User: Which surface of the DUF1176 domain-containing protein from Enterobacteriaceae does this 75-residue minibinder cover?

Target sequence: MASAETAQSPLGREELNDLMDYGNERMTNSHCSLDPFRREIRVTALTDDKVLLMTSCESGAYNTVWLAWLVSRQRPYVAHQVRLTLPFQPPGEAPREIELINASYDDRRHELVTLDKGRGAGDCGIQTRWRFDGQRFSLSRYAQQPTCDNWQGPDAWPTLWITR

Starting binder sequence: MVRLRSGPGGVARGAGESGRFRFEAFLAKRRDGYYLAIYDRERNEYTFWDYPRASAEEVLREALRLVEERERASR

Expert: It covers a helical stretch of the target, from Arg13 to Asn24, a strand running from Glu40 to Ala45, and parts of nearby loops. The binder's fourth strand pairs with that target strand, while its second and third strands meet the helix. All structures and binding outcomes described here are computed predictions rather than measurements. Each variant is compared with the reference, the best design so far, which is initially the starting binder.

User: What happens with Phe26Leu and Glu42Tyr in the binder?

Expert: Predicted binding is about the same, so the reference stays. Phe26, on the binder's second strand, rests against target Arg13, while its loop residue Glu42 has no steady partner. Leucine keeps position 26 nonpolar, but the variant cannot be placed reliably on the target, so whether it preserves that contact is unknown.

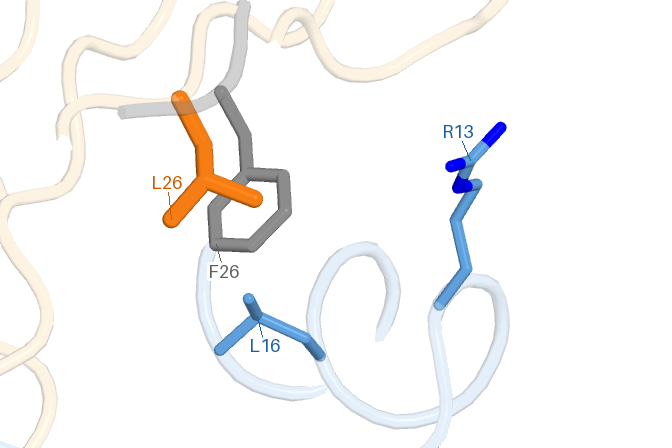
Phe26Leu is shown with target Arg13 and Leu16, with the old side chain in gray, the new one in orange and target residues in blue. These views use one predicted model apiece and draw its polar contacts as dashes; the text counts only contacts that most of the models share.

User: How about Glu24Asp with Phe48Trp?

Expert: This variant is a poorer predicted binder. Binder Glu24, on the second strand, makes no consistent contact. Phe48, on the fourth, lies against target Met20, Ile41 and Val43 and shares a backbone hydrogen bond with Ile41. Tryptophan may be too bulky for that hydrophobic patch, although the new arrangement is uncertain and either substitution could contribute.

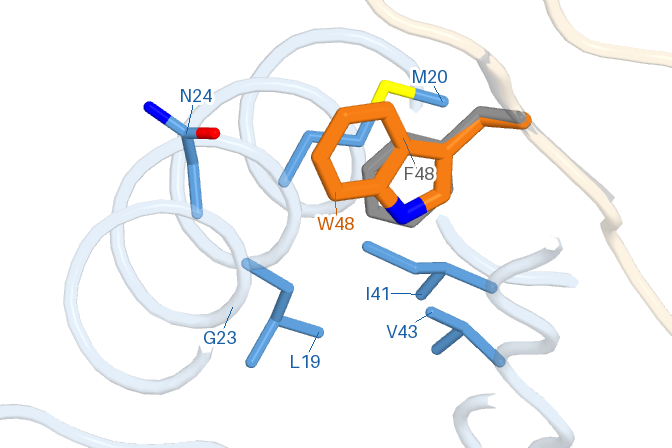
Phe48Trp is shown among target residues including Met20, Ile41 and Val43.

User: What do Arg20Tyr and Glu42Ser do?

Expert: Together they give a poorer predicted binder. Both positions lie in binder loops without steady target contacts in the reference, and the variant has no dependable bound model. The contacts do not explain the decline.

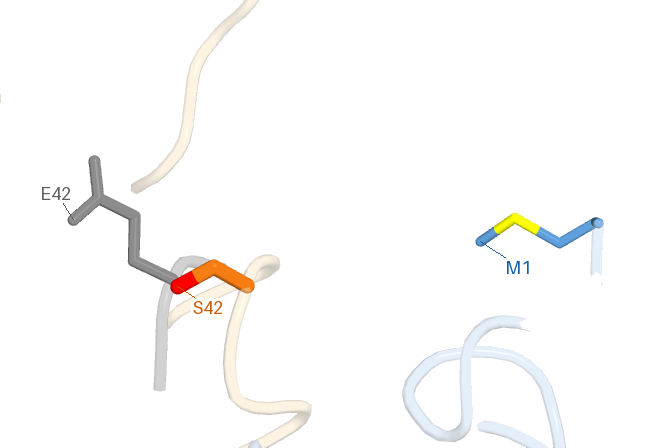
Glu42Ser is shown with target Met1.

User: And Glu24Lys alone?

Expert: It is a comparable predicted binder and is not kept. The substitution reverses a charge on the binder's second strand, where Glu24 has no regular partner on the target. That may explain the tolerance, though the lysine's own contacts are unresolved.

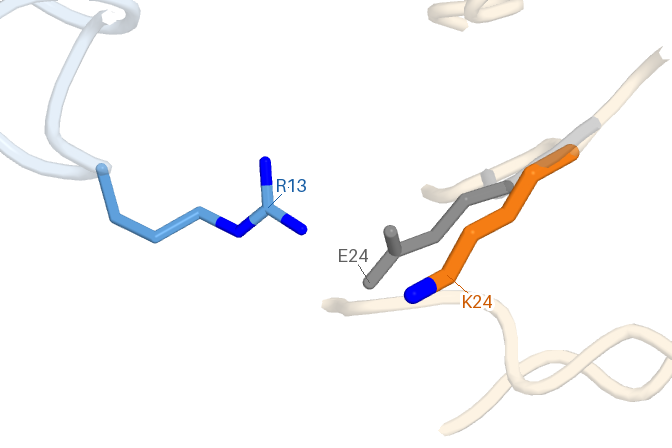
Glu24Lys is shown with target Arg13.

User: What about Glu45Asp with Phe48Tyr?

Expert: The result is a poorer predicted binder. Binder Glu45 lies against target Arg42, and aspartate keeps its charge with less reach. Tyrosine adds a hydroxyl to the ring that faces target Met20, Ile41 and Val43, and burying a polar group without a partner is generally costly. Either change to the fourth strand could matter, and there is no trustworthy placement to help distinguish them.

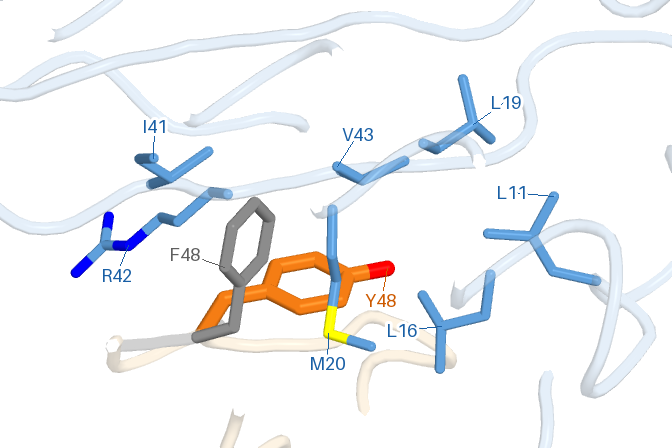
Phe48Tyr is shown with target Met20, Ile41 and Val43, with the variant laid onto the reference's pose.

User: How does Pro52Met fare?

Expert: It makes the design a poorer predicted binder. Pro52, in the binder loop after the fourth strand, touches target Phe37. Proline restricts the backbone and often sits well against aromatic rings, so flexible methionine might sacrifice either advantage. Where the methionine ends up is unclear.

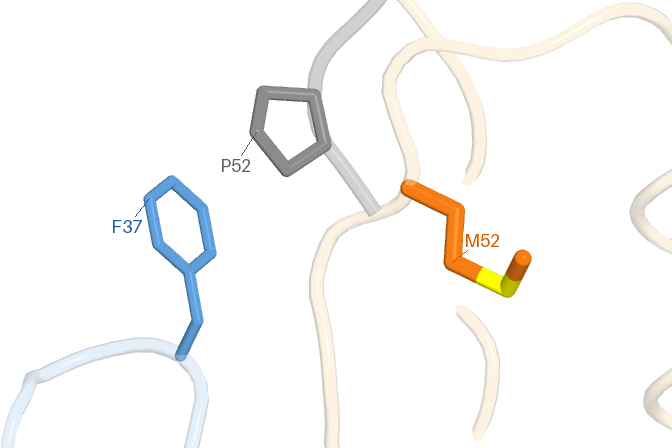
Pro52Met is shown with target Phe37, with the variant superimposed on the reference's pose.

User: What comes of Phe26Arg?

Expert: A poorer predicted binder results. The binder's phenylalanine offers an uncharged surface to target Arg13, whereas arginine would bring a positive charge beside it. Repulsion is a plausible cause, though the variant's binding geometry is too uncertain to confirm it.

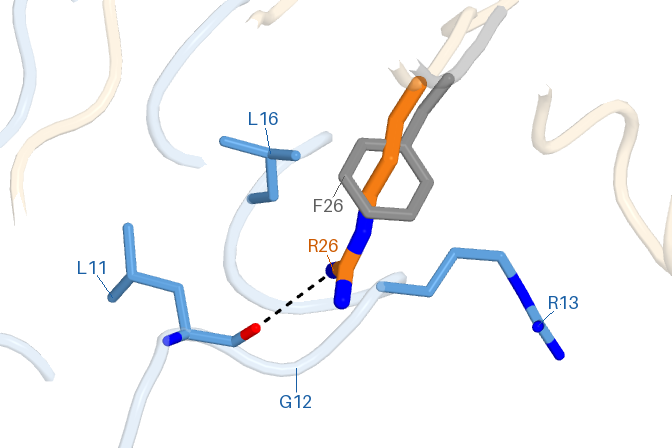
Phe26Arg is shown with target Leu11, Gly12, Arg13 and Leu16.

User: What if the binder carries Arg13Glu and Glu45Val?

Expert: That is a better predicted binder, and it becomes the reference with both substitutions. Binder position 13, on the first strand, has no steady target contact before or after. Val45 retains the packing that Glu45 has with target Arg42 and also reaches Thr44, while neighbouring binder Asn44 gains a backbone hydrogen bond to Thr44. Valine's branched side chain favors strand conformations, so it may steady the pairing with the target. The effects of the two substitutions are not separated, however.

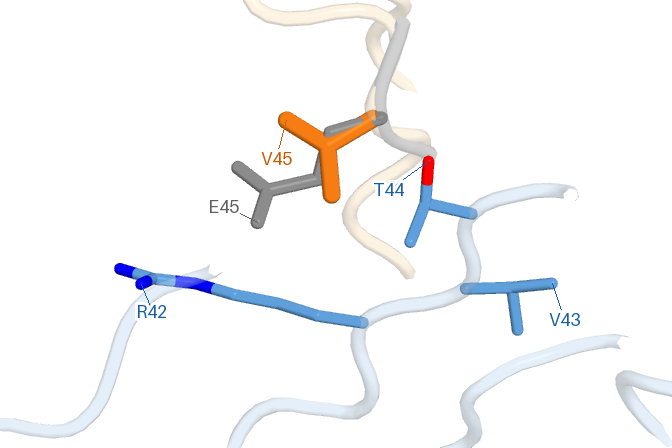
Glu45Val is shown with target Arg42, Val43 and Thr44.

User: On this reference, what does Phe48Trp do by itself?

Expert: It yields a far poorer predicted binder. Phenylalanine fits against target Met20, Ile41 and Val43, whereas the tryptophan variant has no reliable bound arrangement. Here the loss belongs to a single substitution, which suggests that the space between the target's helix and strand does not accommodate the larger ring system.

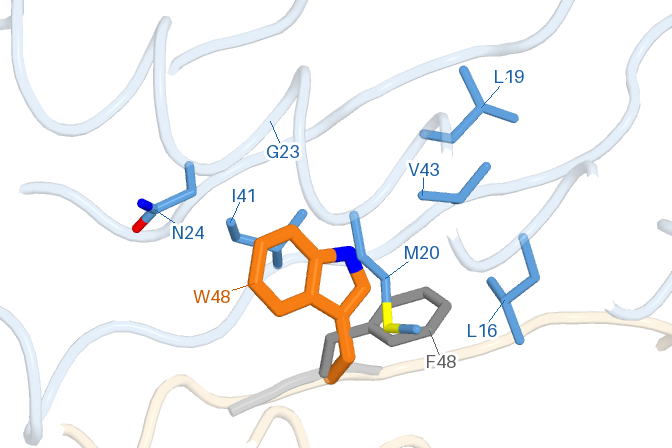
Phe48Trp is shown with target residues including Leu16, Leu19, Met20, Ile41 and Val43.

User: And Phe48Leu together with Trp49Tyr?

Expert: This pair makes a better predicted binder, and both are carried forward. Leu48 keeps the packing against target Met20, Ile41 and Val43, along with the backbone bond to Ile41. Next along the binder strand, Trp49 leans on target Glu40, whereas Tyr49 only grazes Met20.

Elsewhere, binder Glu13 gains a salt bridge to target Arg13, and target Asn17 gains packing from binder Phe26 and a hydrogen bond with the backbone of binder Leu27. Binder Tyr35 loses its packing against target Asp21, as does Val45 against target Thr44. The smaller leucine may let the binder settle differently against the helix, but neither substitution can be credited alone.

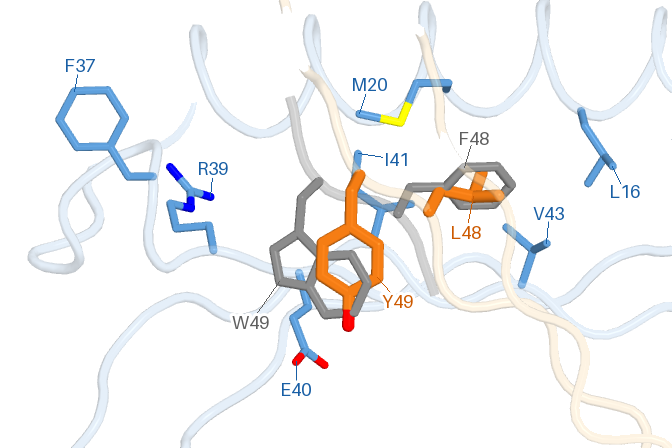
Phe48Leu and Trp49Tyr are shown with target residues including Met20, Glu40, Ile41 and Val43.

User: What is the effect of Gly16Ser?

Expert: The variant is a better predicted binder and takes over as the reference. Neither glycine nor serine at this binder loop position touches the target consistently, although binder Tyr35 regains its packing against target Asp21. Serine allows fewer backbone conformations and might steady the loop, but no direct contact accounts for the gain.

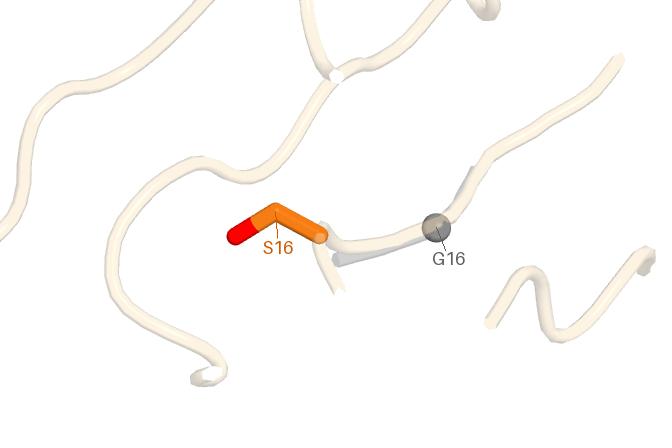
Gly16Ser is shown with the earlier binder laid onto the new pose and no target residue close enough to draw.

User: How do Thr47Asp and Leu48Lys compare with that?

Expert: They produce a far poorer predicted binder. In the reference, binder Thr47 only brushes target Glu40, Ile41 and Arg42, while Leu48 nestles among target Leu19, Met20, Ile41 and Val43. Lysine would put a charge into that nonpolar patch, and aspartate is a poor strand former that might also repel target Glu40. Both explanations are inferences, since the changes come together and the variant cannot be positioned with confidence.

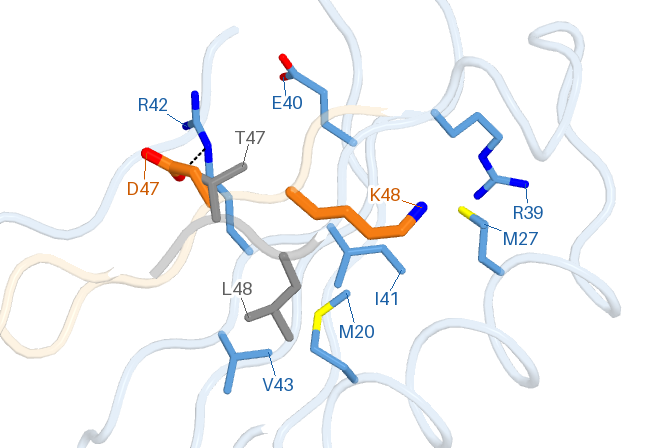
Thr47Asp and Leu48Lys are shown with target residues including Met20, Glu40, Ile41, Arg42 and Val43.

User: What about Asn44Glu?

Expert: It is a poorer predicted binder. Asn44, at the start of the binder's fourth strand, hydrogen bonds to target Asp107 and the backbone of Ala45, and has a backbone hydrogen bond to Thr44. Glutamate trades these for a hydrogen bond to target Gln8. It still touches Asp107, which now brings negative charges together, and binder Val45 loses its contact with target Arg42. A neutral amide that can donate hydrogen bonds appears to suit this site better.

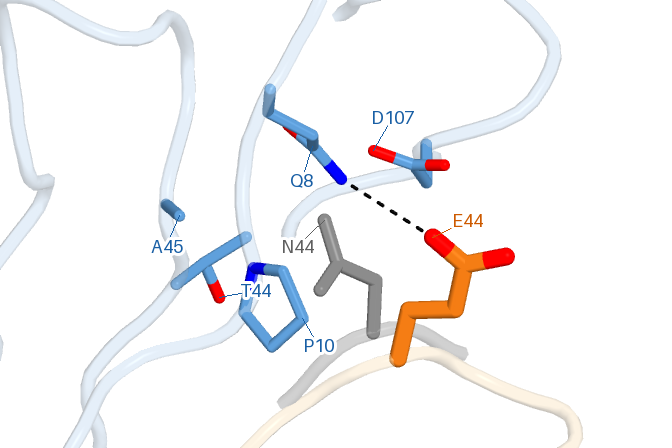
Asn44Glu is shown with target Gln8, Pro10, Thr44, Ala45 and Asp107.

User: What happens with Phe26Gln and Tyr49Phe?

Expert: The design becomes a poorer predicted binder. Binder Phe26 lies against Arg13, Leu16 and Asn17 of the target helix, which glutamine scarcely reaches. Position 49 skims target Met20 with either ring, and binder Tyr46 loses its hydrogen bond to the backbone of target Leu11. Reduced packing at position 26 seems the likelier cause, though it is not isolated.

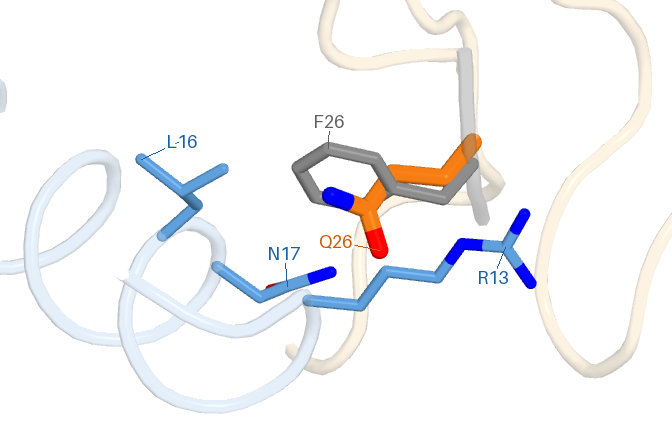
Phe26Gln is shown with target Arg13, Leu16 and Asn17.

User: And Arg31Lys?

Expert: Predicted binding is essentially unchanged, so Arg31 stays. Both side chains are positive, and from this binder loop each makes only glancing contact with target Asn24. Binder Tyr35 loses its packing against target Asp21 without an evident cost, which cautions against using that contact to explain Gly16Ser.

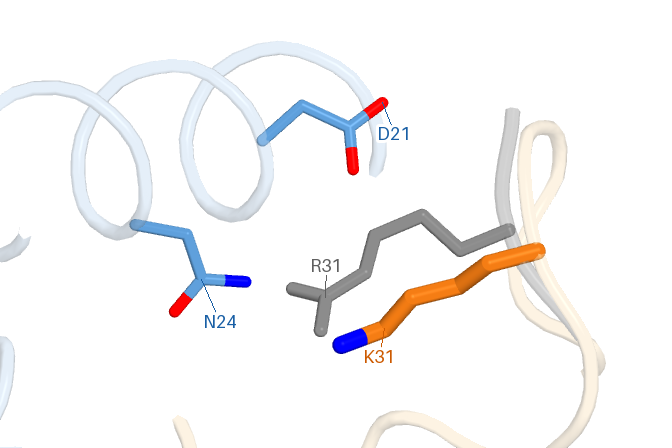
Arg31Lys is shown with target Asp21 and Asn24.

User: How about Arg43His with Asp50Ser?

Expert: This is neither a better nor a poorer predicted binder, and the reference stands. Binder loop position 43 hardly meets target Tyr105 and Asp107 with either side chain. On the fourth strand, Asp50 rests against target Met20 and hydrogen bonds to Asn24, whereas serine merely brushes Met20. Binder Lys29 also ceases to sit near the like charge of target Arg75. These changes may offset each other, or each may matter little.

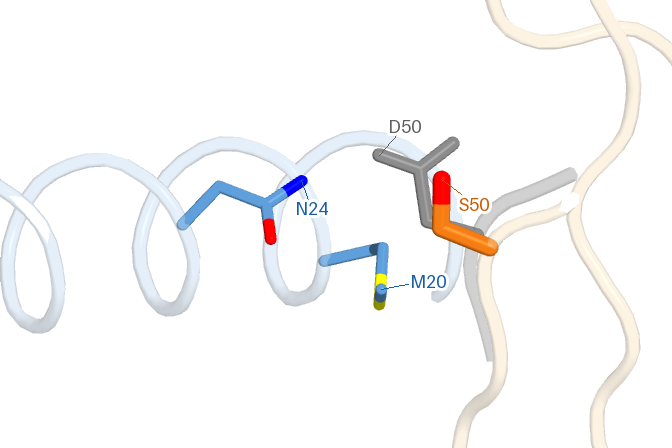
Asp50Ser is shown with target Met20 and Asn24.

User: Which design is best overall?

Expert: The one carrying Arg13Glu, Gly16Ser, Glu45Val, Phe48Leu and Trp49Tyr. It is a far better predicted binder than the start, and its interface is modelled with confidence.

Final binder sequence: MVRLRSGPGGVAEGASESGRFRFEAFLAKRRDGYYLAIYDRERNVYTLYDYPRASAEEVLREALRLVEERERASR

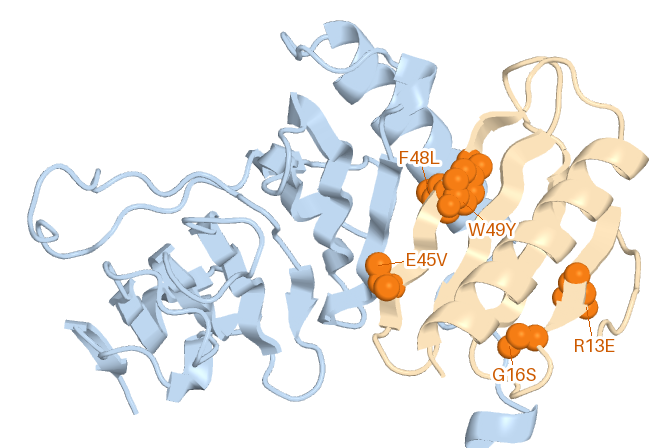
The whole final complex is shown with the target in pale blue, the binder in pale orange and side chains that differ from the start as orange spheres.

User: What does this target want from a binder?

Expert: The predictions favor a binder strand that pairs with the target's, with backbone hydrogen bonds from binder Tyr46 to target Val43 and from binder Leu48 to target Ile41. Position 48 suits a moderately sized hydrophobic side chain facing target Leu19, Met20, Ile41 and Val43. Position 44 favors asparagine over glutamate beside target Asp107, and valine at 45 fits against target Arg42. The support for Leu48 and Val45 comes from paired substitutions.

Against the target helix, the predictions favor a nonpolar side chain at binder position 26, such as phenylalanine. In the final model, binder Tyr46 also covers target Ser9 to Leu11, and binder Tyr35 covers target Asn17, Met20 and Asp21. Salt bridges join binder Glu24 to target Arg13 and binder Lys29 to target Glu14 and Asp18, though the value of these tyrosine and charge contacts is not established.

The changes to avoid, by these predictions, are tryptophan at binder position 48, arginine at 26, glutamate at 44 and methionine in place of Pro52. Paired substitutions also argue, less directly, against lysine or tyrosine at 48 and glutamine at 26.